Mutations at the interface of a nanobody with a Niabella peptidyl-prolyl isomerase

An aspartate on a strand, the lone charged side chain among tyrosines and other neutral residues, marked the binding site on the target, a peptidyl-prolyl cis-trans isomerase from Niabella. All structures and binding effects below were computed, not measured, and may be mistaken.

Target sequence: MFYEIVNAGTGAAPTGSSTLTVKYIAYYMNGSPYDSTYAAYPDGVTTPPLNQLIPGWQQGLPKIKEGGQIRLIIPSSLAYGCNPNGGVLANQPLYFNIQLVKVGN

Starting nanobody: QVQLQESGGGLVEAGGSLRLSCLGSGLISSLRDMGWFRQAPGKEREFVASIREIGGATNYADSVKGRFTISRDNAKNTVYLQMSSLKPEDTAVYYCAGRPRFSKYVWGQGTQVTVSS

Modelled complex:
Amino acid sequence: MFYEIVNAGTGAAPTGSSTLTVKYIAYYMNGSPYDSTYAAYPDGVTTPPLNQLIPGWQQGLPKIKEGGQIRLIIPSSLAYGCNPNGGVLANQPLYFNIQLVKVGN
Amino acid sequence: QVQLQESGGGLVEAGGSLRLSCLGSGLISSLRDMGWFRQAPGKEREFVASIREIGGATNYADSVKGRFTISRDNAKNTVYLQMSSLKPEDTAVYYCAGRPRFSKYVWGQGTQVTVSS
């Protein structure tokens, strides 16, 4: 998995049990976005606990703290895997730009 | 948790048309994308069509472009696959799938489509 820390953040560090409030845009590798929080969620969206998210997010988000921003290129083995269980996003790496707005305990 | 239920499968003659429906038990607007997949006997499940919740962008497998149309009706909480110019090669179990924002895809039970020559 490749990552770039855009901003390390200064607040709380994520743990496996943390719920997280994030703003993100998700892209195919050709640069086309396929998902985001967009303007509909100006304060971000809150996740289930980190240990329930895709493995790439579990590995990437602890590299920053609350207030931080990270870019991730997540291989399929750490995202949606292979057909048939991986659905529309299977069999490809995925690119994420994630702002970590809040770490919940 | 959203559960998905397909319907509308059946036996149809080659060249005919059929519309599949995928009904959600919770709001399908909570799913970030939805799609149709199919599996013929002895083959791997393959992608057929997809639609994003926001923006409504669609994508199709090359084998169905121009013949199949995916659509969404939020008022009926249903995603459709309109199939036309059906071929025997389209014979398969068709599955509906949707992606919650932070978890793995949820899948329906499947509906059989059989295209006779």

Residues were numbered sequentially along each chain, not by an antibody scheme. Initially, binder Arg32, Arg99 and Arg101 formed salt bridges with target Asp35, while binder Phe102 lay in a hydrophobic pocket and Tyr105 rested on the target's Gly86–Leu89 loop. Each variant carried one binder mutation and was compared with the baseline, the best design up to that point.

1. R52S was computed to be favorable. In CDR2, Arg52 had hydrogen-bonded to the backbone of target Pro33 and lain against Tyr34. Serine kept only the Tyr34 contact, but binder Ile54 now reached target Asp35 and Ser36, suggesting that the shorter side chain let the loop settle closer. This variant became the baseline.

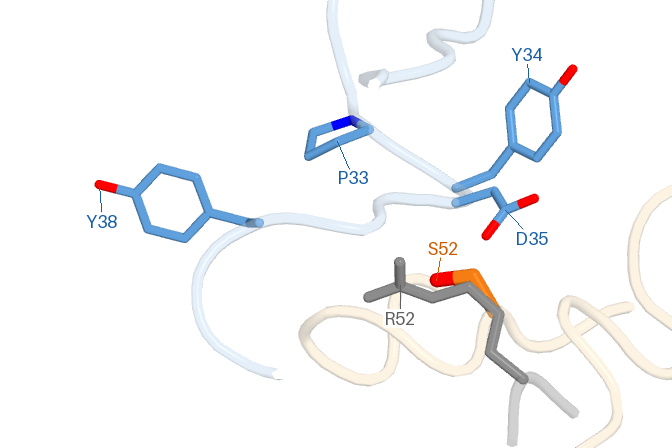
R52S near target Pro33, Tyr34 and Asp35, with the old side chain gray, the new one orange and target residues blue. Each close-up shows one of several predicted models, with close polar atoms joined by dashes; some don't hold up in repeat predictions, and the text doesn't count them.

2. With S103T, the modelled interaction got weaker. This CDR3 residue had only grazed target Tyr80, and threonine also brushed target Gln52 and Ile54. Binder Arg99 and Tyr105 gained contacts, while binder Ser52 left target Tyr34 and binder Ile54 left Ser36. These mixed shifts offered no clear explanation, and serine was kept.

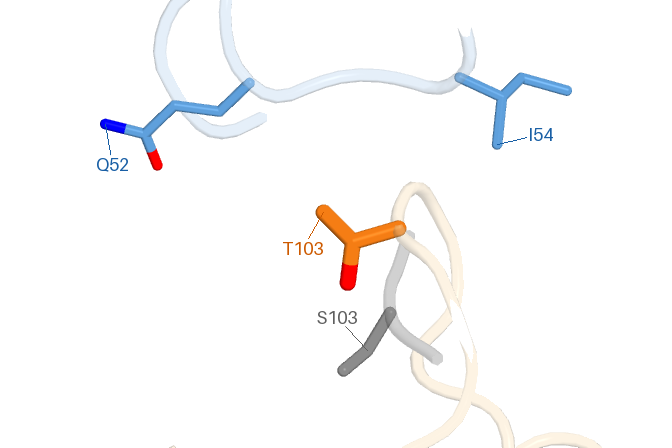
S103T with target Gln52 and Ile54.

3. R32H made binding much less likely, by the model. Histidine at this CDR1 position still touched target Asp35 but lost the salt bridge, probably because it is shorter and mostly uncharged. Binder Trp107 also left target Asn85. A new hydrogen bond from binder Arg99 to target Tyr80 did not compensate, and Arg32 stayed.

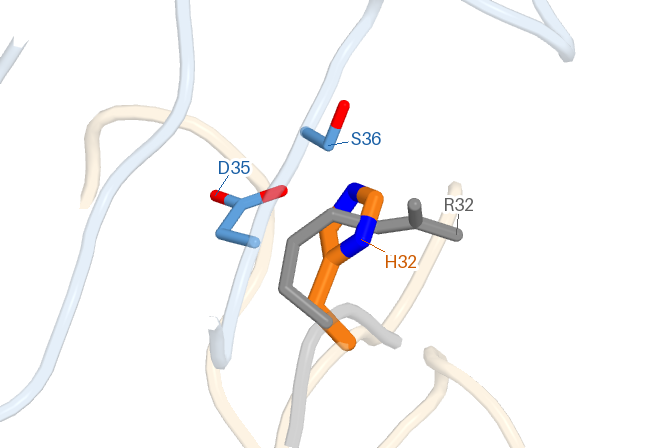
R32H with target Asp35 and Ser36.

4. S50D, in CDR2, was computed to be strongly unfavorable and was dropped. Aspartate lay against target Val88 as serine had, but binder Ser52 lost target Tyr34 and binder Trp107 lost Gly87. A carboxylate beside a nonpolar valine probably gave up water without finding a partner.

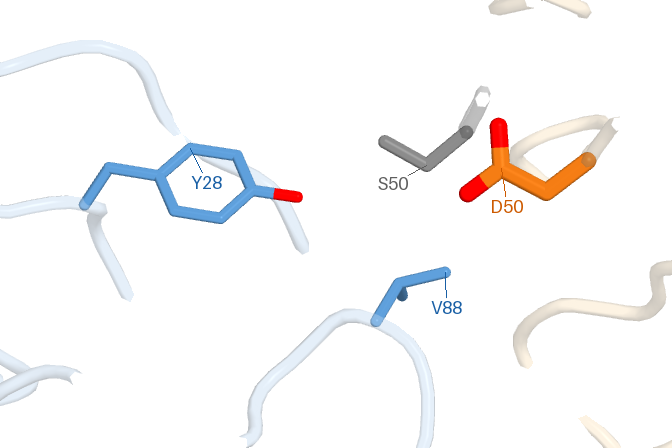
S50D with target Tyr28 and Val88.

5. The modelled interaction got stronger with S52L. Leucine met target Tyr34, as serine had, and binder Ile54 lost its contact with target Ser36. No new partner accounted for the gain, although a medium-sized hydrophobic side chain may have covered the tyrosine ring better. The baseline now carried Leu52.

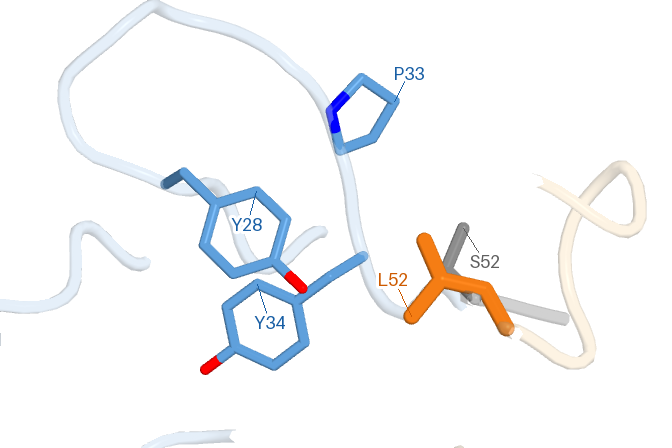
S52L with target Tyr28, Pro33 and Tyr34.

6. F102N left the nanobody far less likely to bind, by the model. From CDR3, Phe102 had filled the pocket formed by target Val22, Tyr24, Val45, Thr47, Pro48, Leu53 and Trp57. With asparagine, no reliable complex was predicted, presumably because a small polar amide could not replace the buried ring. Phenylalanine was retained.

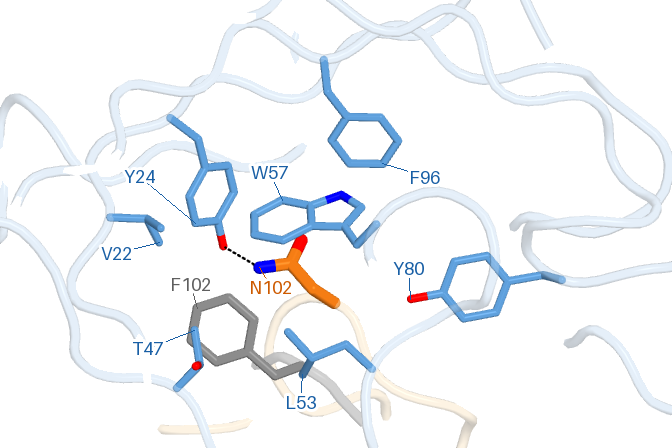
F102N with target Val22, Tyr24, Leu53 and Trp57.

7. G35R was computed to be highly unfavorable and was discarded. Binder Gly35, in CDR1, had lain just within reach of target Val88, and arginine only skimmed Tyr28 and Tyr34. The salt bridge from binder Arg32 to target Asp35 disappeared, as did the contacts of binder Arg45 with target Pro84 and binder Ser50 with target Val88. The added bulk may have displaced the binding face.

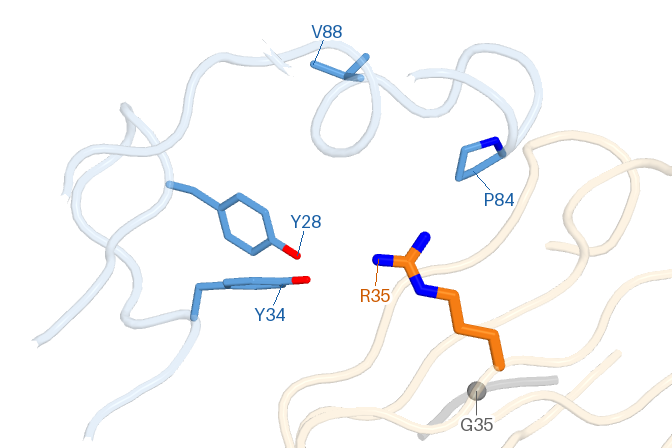
G35R with target Tyr28, Tyr34 and Val88.

8. Under D33N, the modelled interaction got much weaker. Binder Asp33, in CDR1, had made only marginal contact with target Val88 and Leu89, yet its amide counterpart could not be placed on the target with confidence. Target contacts did not explain this; the carboxylate may have organized the nanobody's own arginine-rich loops. Aspartate stayed.

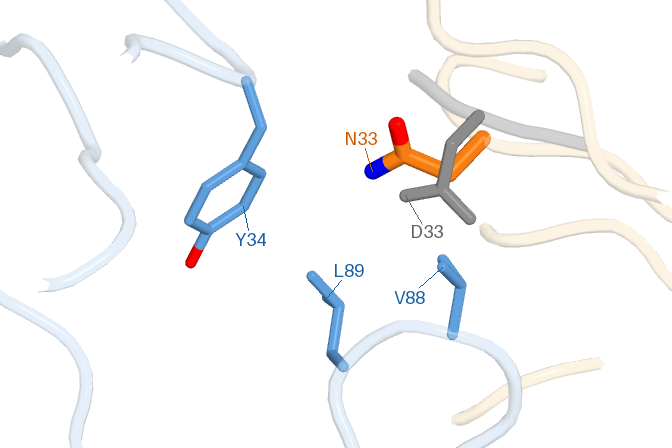
D33N with target Tyr34, Val88 and Leu89.

9. By the model, I54P was much less likely to bind. Binder Ile54, in CDR2, had rested on target Tyr34 and Asp35, whereas proline held no consistent contact. Binder Arg32 lost its salt bridge, although Arg101 gained a hydrogen bond to the backbone of target Ser36. Proline probably removed useful packing and constrained the loop, and it was not adopted.

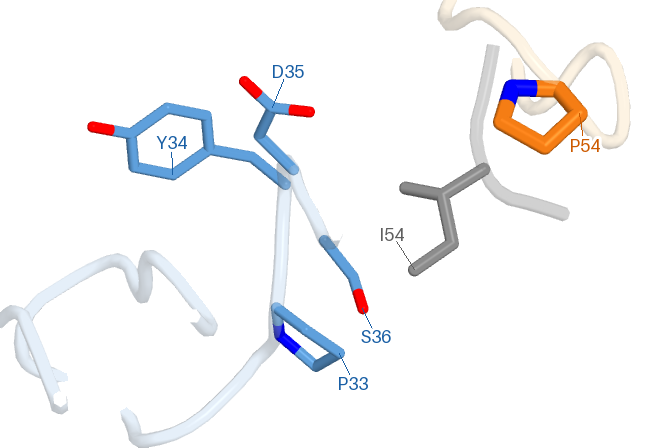
I54P with target Pro33, Tyr34, Asp35 and Ser36.

10. R99V was computed to be very unfavorable. In CDR3, Arg99 had paired with target Asp35 while lying against Tyr80 and Leu89. The valine variant had no dependable binding mode, suggesting that a short hydrophobic group could not stand in for arginine's reach and charge. The baseline was unchanged.

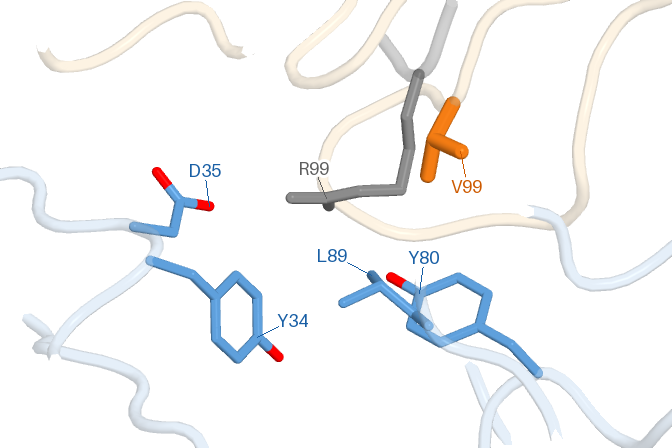
R99V with target Asp35, Tyr80 and Leu89.

11. R99N made the modelled interaction far weaker, too. Asparagine can donate hydrogen bonds, but it is short and neutral, and the predicted placement was again uncertain. Polarity alone apparently could not replace the salt bridge to target Asp35 and the packing along Tyr80 and Leu89, so Arg99 remained.

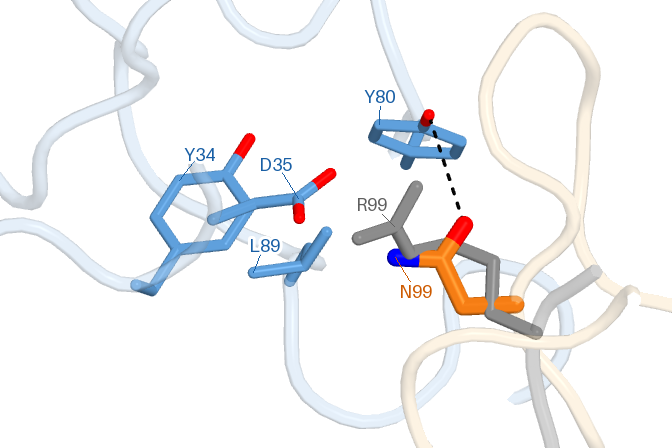
R99N with target Tyr34, Asp35, Tyr80 and Leu89.

12. With D33Y, binding became far less likely in the model. Replacing the aspartate near target Val88 and Leu89 with an aromatic ring yielded no trustworthy complex. Because the similarly sized asparagine had also fared badly, loss of the charge was a more plausible common cause than bulk. Asp33 was kept.

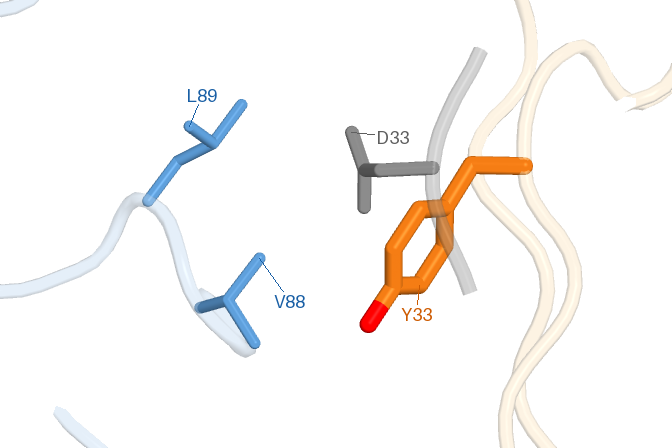
D33Y with target Val88 and Leu89.

13. L52F was computed to be unfavorable. Phenylalanine kept target Tyr34 and added Tyr28, Val88 and Leu89, while binder Ile54 regained target Ser36. The wider contact did not explain the decline, though the rigid ring may have fitted less comfortably. Leucine remained in the baseline.

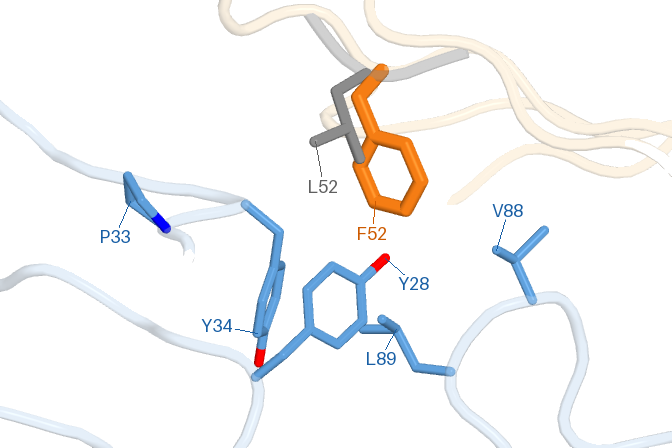
L52F with target Tyr28, Tyr34, Val88 and Leu89.

14. Y105R weakened the modelled interaction. In CDR3, Tyr105 had covered target Tyr80 and Gly86–Leu89 and hydrogen-bonded to the Leu89 backbone. Arginine instead touched target Asn85 and bonded to the backbones of Asn85 and Gly86. Binder Phe47 and Asn59 replaced Phe37 and Ser50 against target Val88, and binder Arg99 left target Tyr80. The new polar contacts apparently could not repay the lost aromatic packing, and tyrosine stayed.

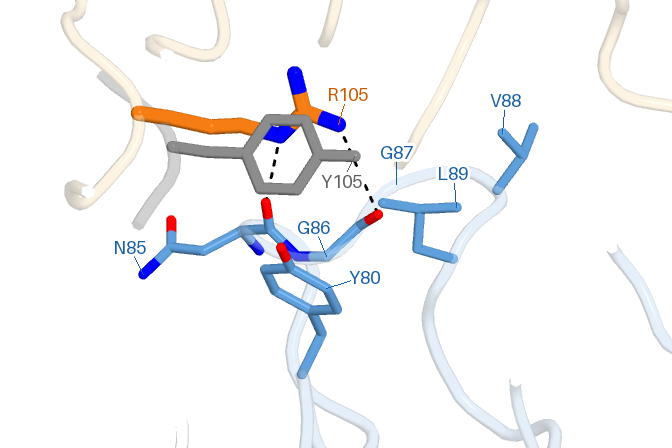
Y105R with target Tyr80 and the Asn85–Leu89 segment.

15. The R101L variant was much less likely to bind, according to the model. Arg101, in CDR3, had combined a salt bridge to target Asp35, a hydrogen bond to Tyr24 and contact with Val45. Leucine could supply neither polar interaction, which probably explained why no reliable complex emerged. It was not carried forward.

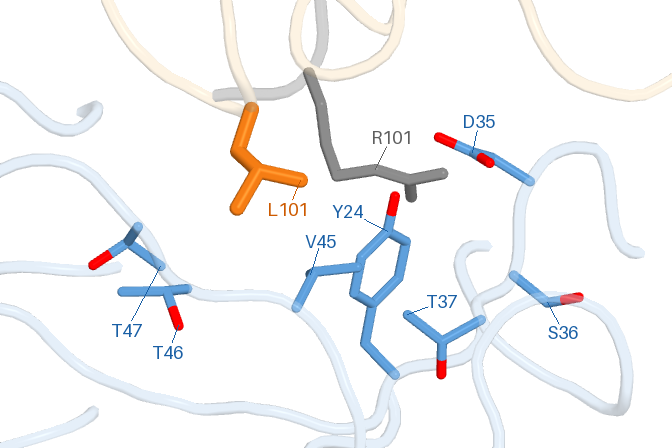
R101L with target Tyr24, Asp35 and Val45.

16. For F102D, the computed effect was severely unfavorable, and the mutation was dropped. The nanobody could not be positioned confidently without the ring that had met target Val22, Tyr24, Leu53 and Trp57. Like asparagine, aspartate was probably too small and polar for this pocket, with the added cost of burying a charge.

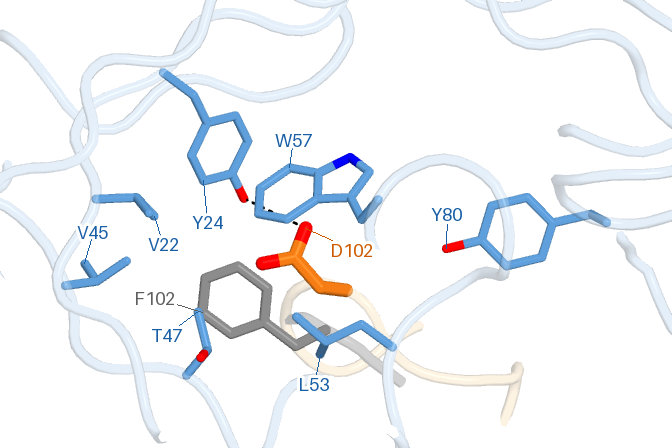
F102D with target Val22, Tyr24, Leu53 and Trp57.

17. The modelled interaction got far weaker with R32Y. Tyrosine could not reproduce the arginine's salt bridge to target Asp35, and no convincing binding mode was found. Together with the histidine result, this pointed to a need for a long, positively charged side chain. Arg32 was retained.

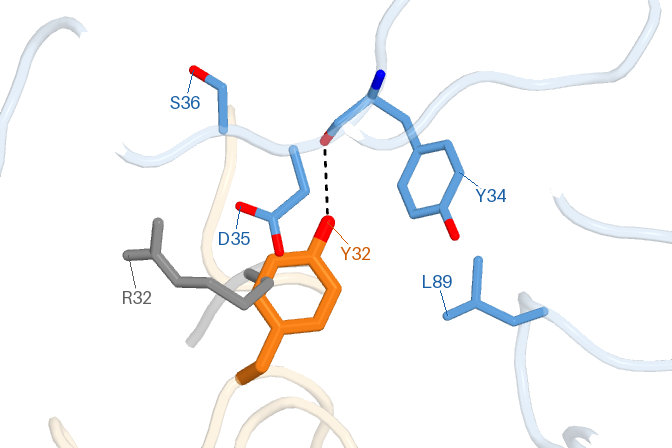
R32Y with target Tyr34, Asp35 and Ser36.

The best design overall was variant 5, which differed from the start only by R52L, reached through serine. It had a confidently predicted interface and was far more likely to bind than the starting nanobody, by the model.

Final nanobody: QVQLQESGGGLVEAGGSLRLSCLGSGLISSLRDMGWFRQAPGKEREFVASILEIGGATNYADSVKGRFTISRDNAKNTVYLQMSSLKPEDTAVYYCAGRPRFSKYVWGQGTQVTVSS

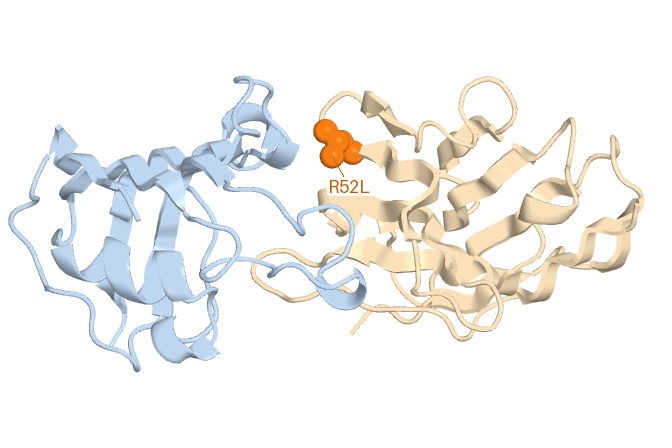
The final complex, with the target pale blue, the binder pale orange and the changed side chain as orange spheres.

The predictions favored arginines at binder positions 32, 99 and 101 around target Asp35, a large hydrophobic ring at 102 in the pocket lined by target Tyr24 and Trp57, and tyrosine at 105 along target Tyr80 and Gly86–Leu89. Against target Tyr34 they favored medium-sized aliphatic side chains, leucine at 52 and isoleucine at 54. Binder Phe37, Arg45 and Trp107 added framework contacts but were not varied.

The predictions also favored keeping binder Asp33, Gly35 and Ser103, despite their scant contact with the target. They argued against neutral replacements for the arginines at target Asp35, small polar residues in the pocket, an acid at binder position 50, proline at 54, and arginine or phenylalanine in place of Leu52.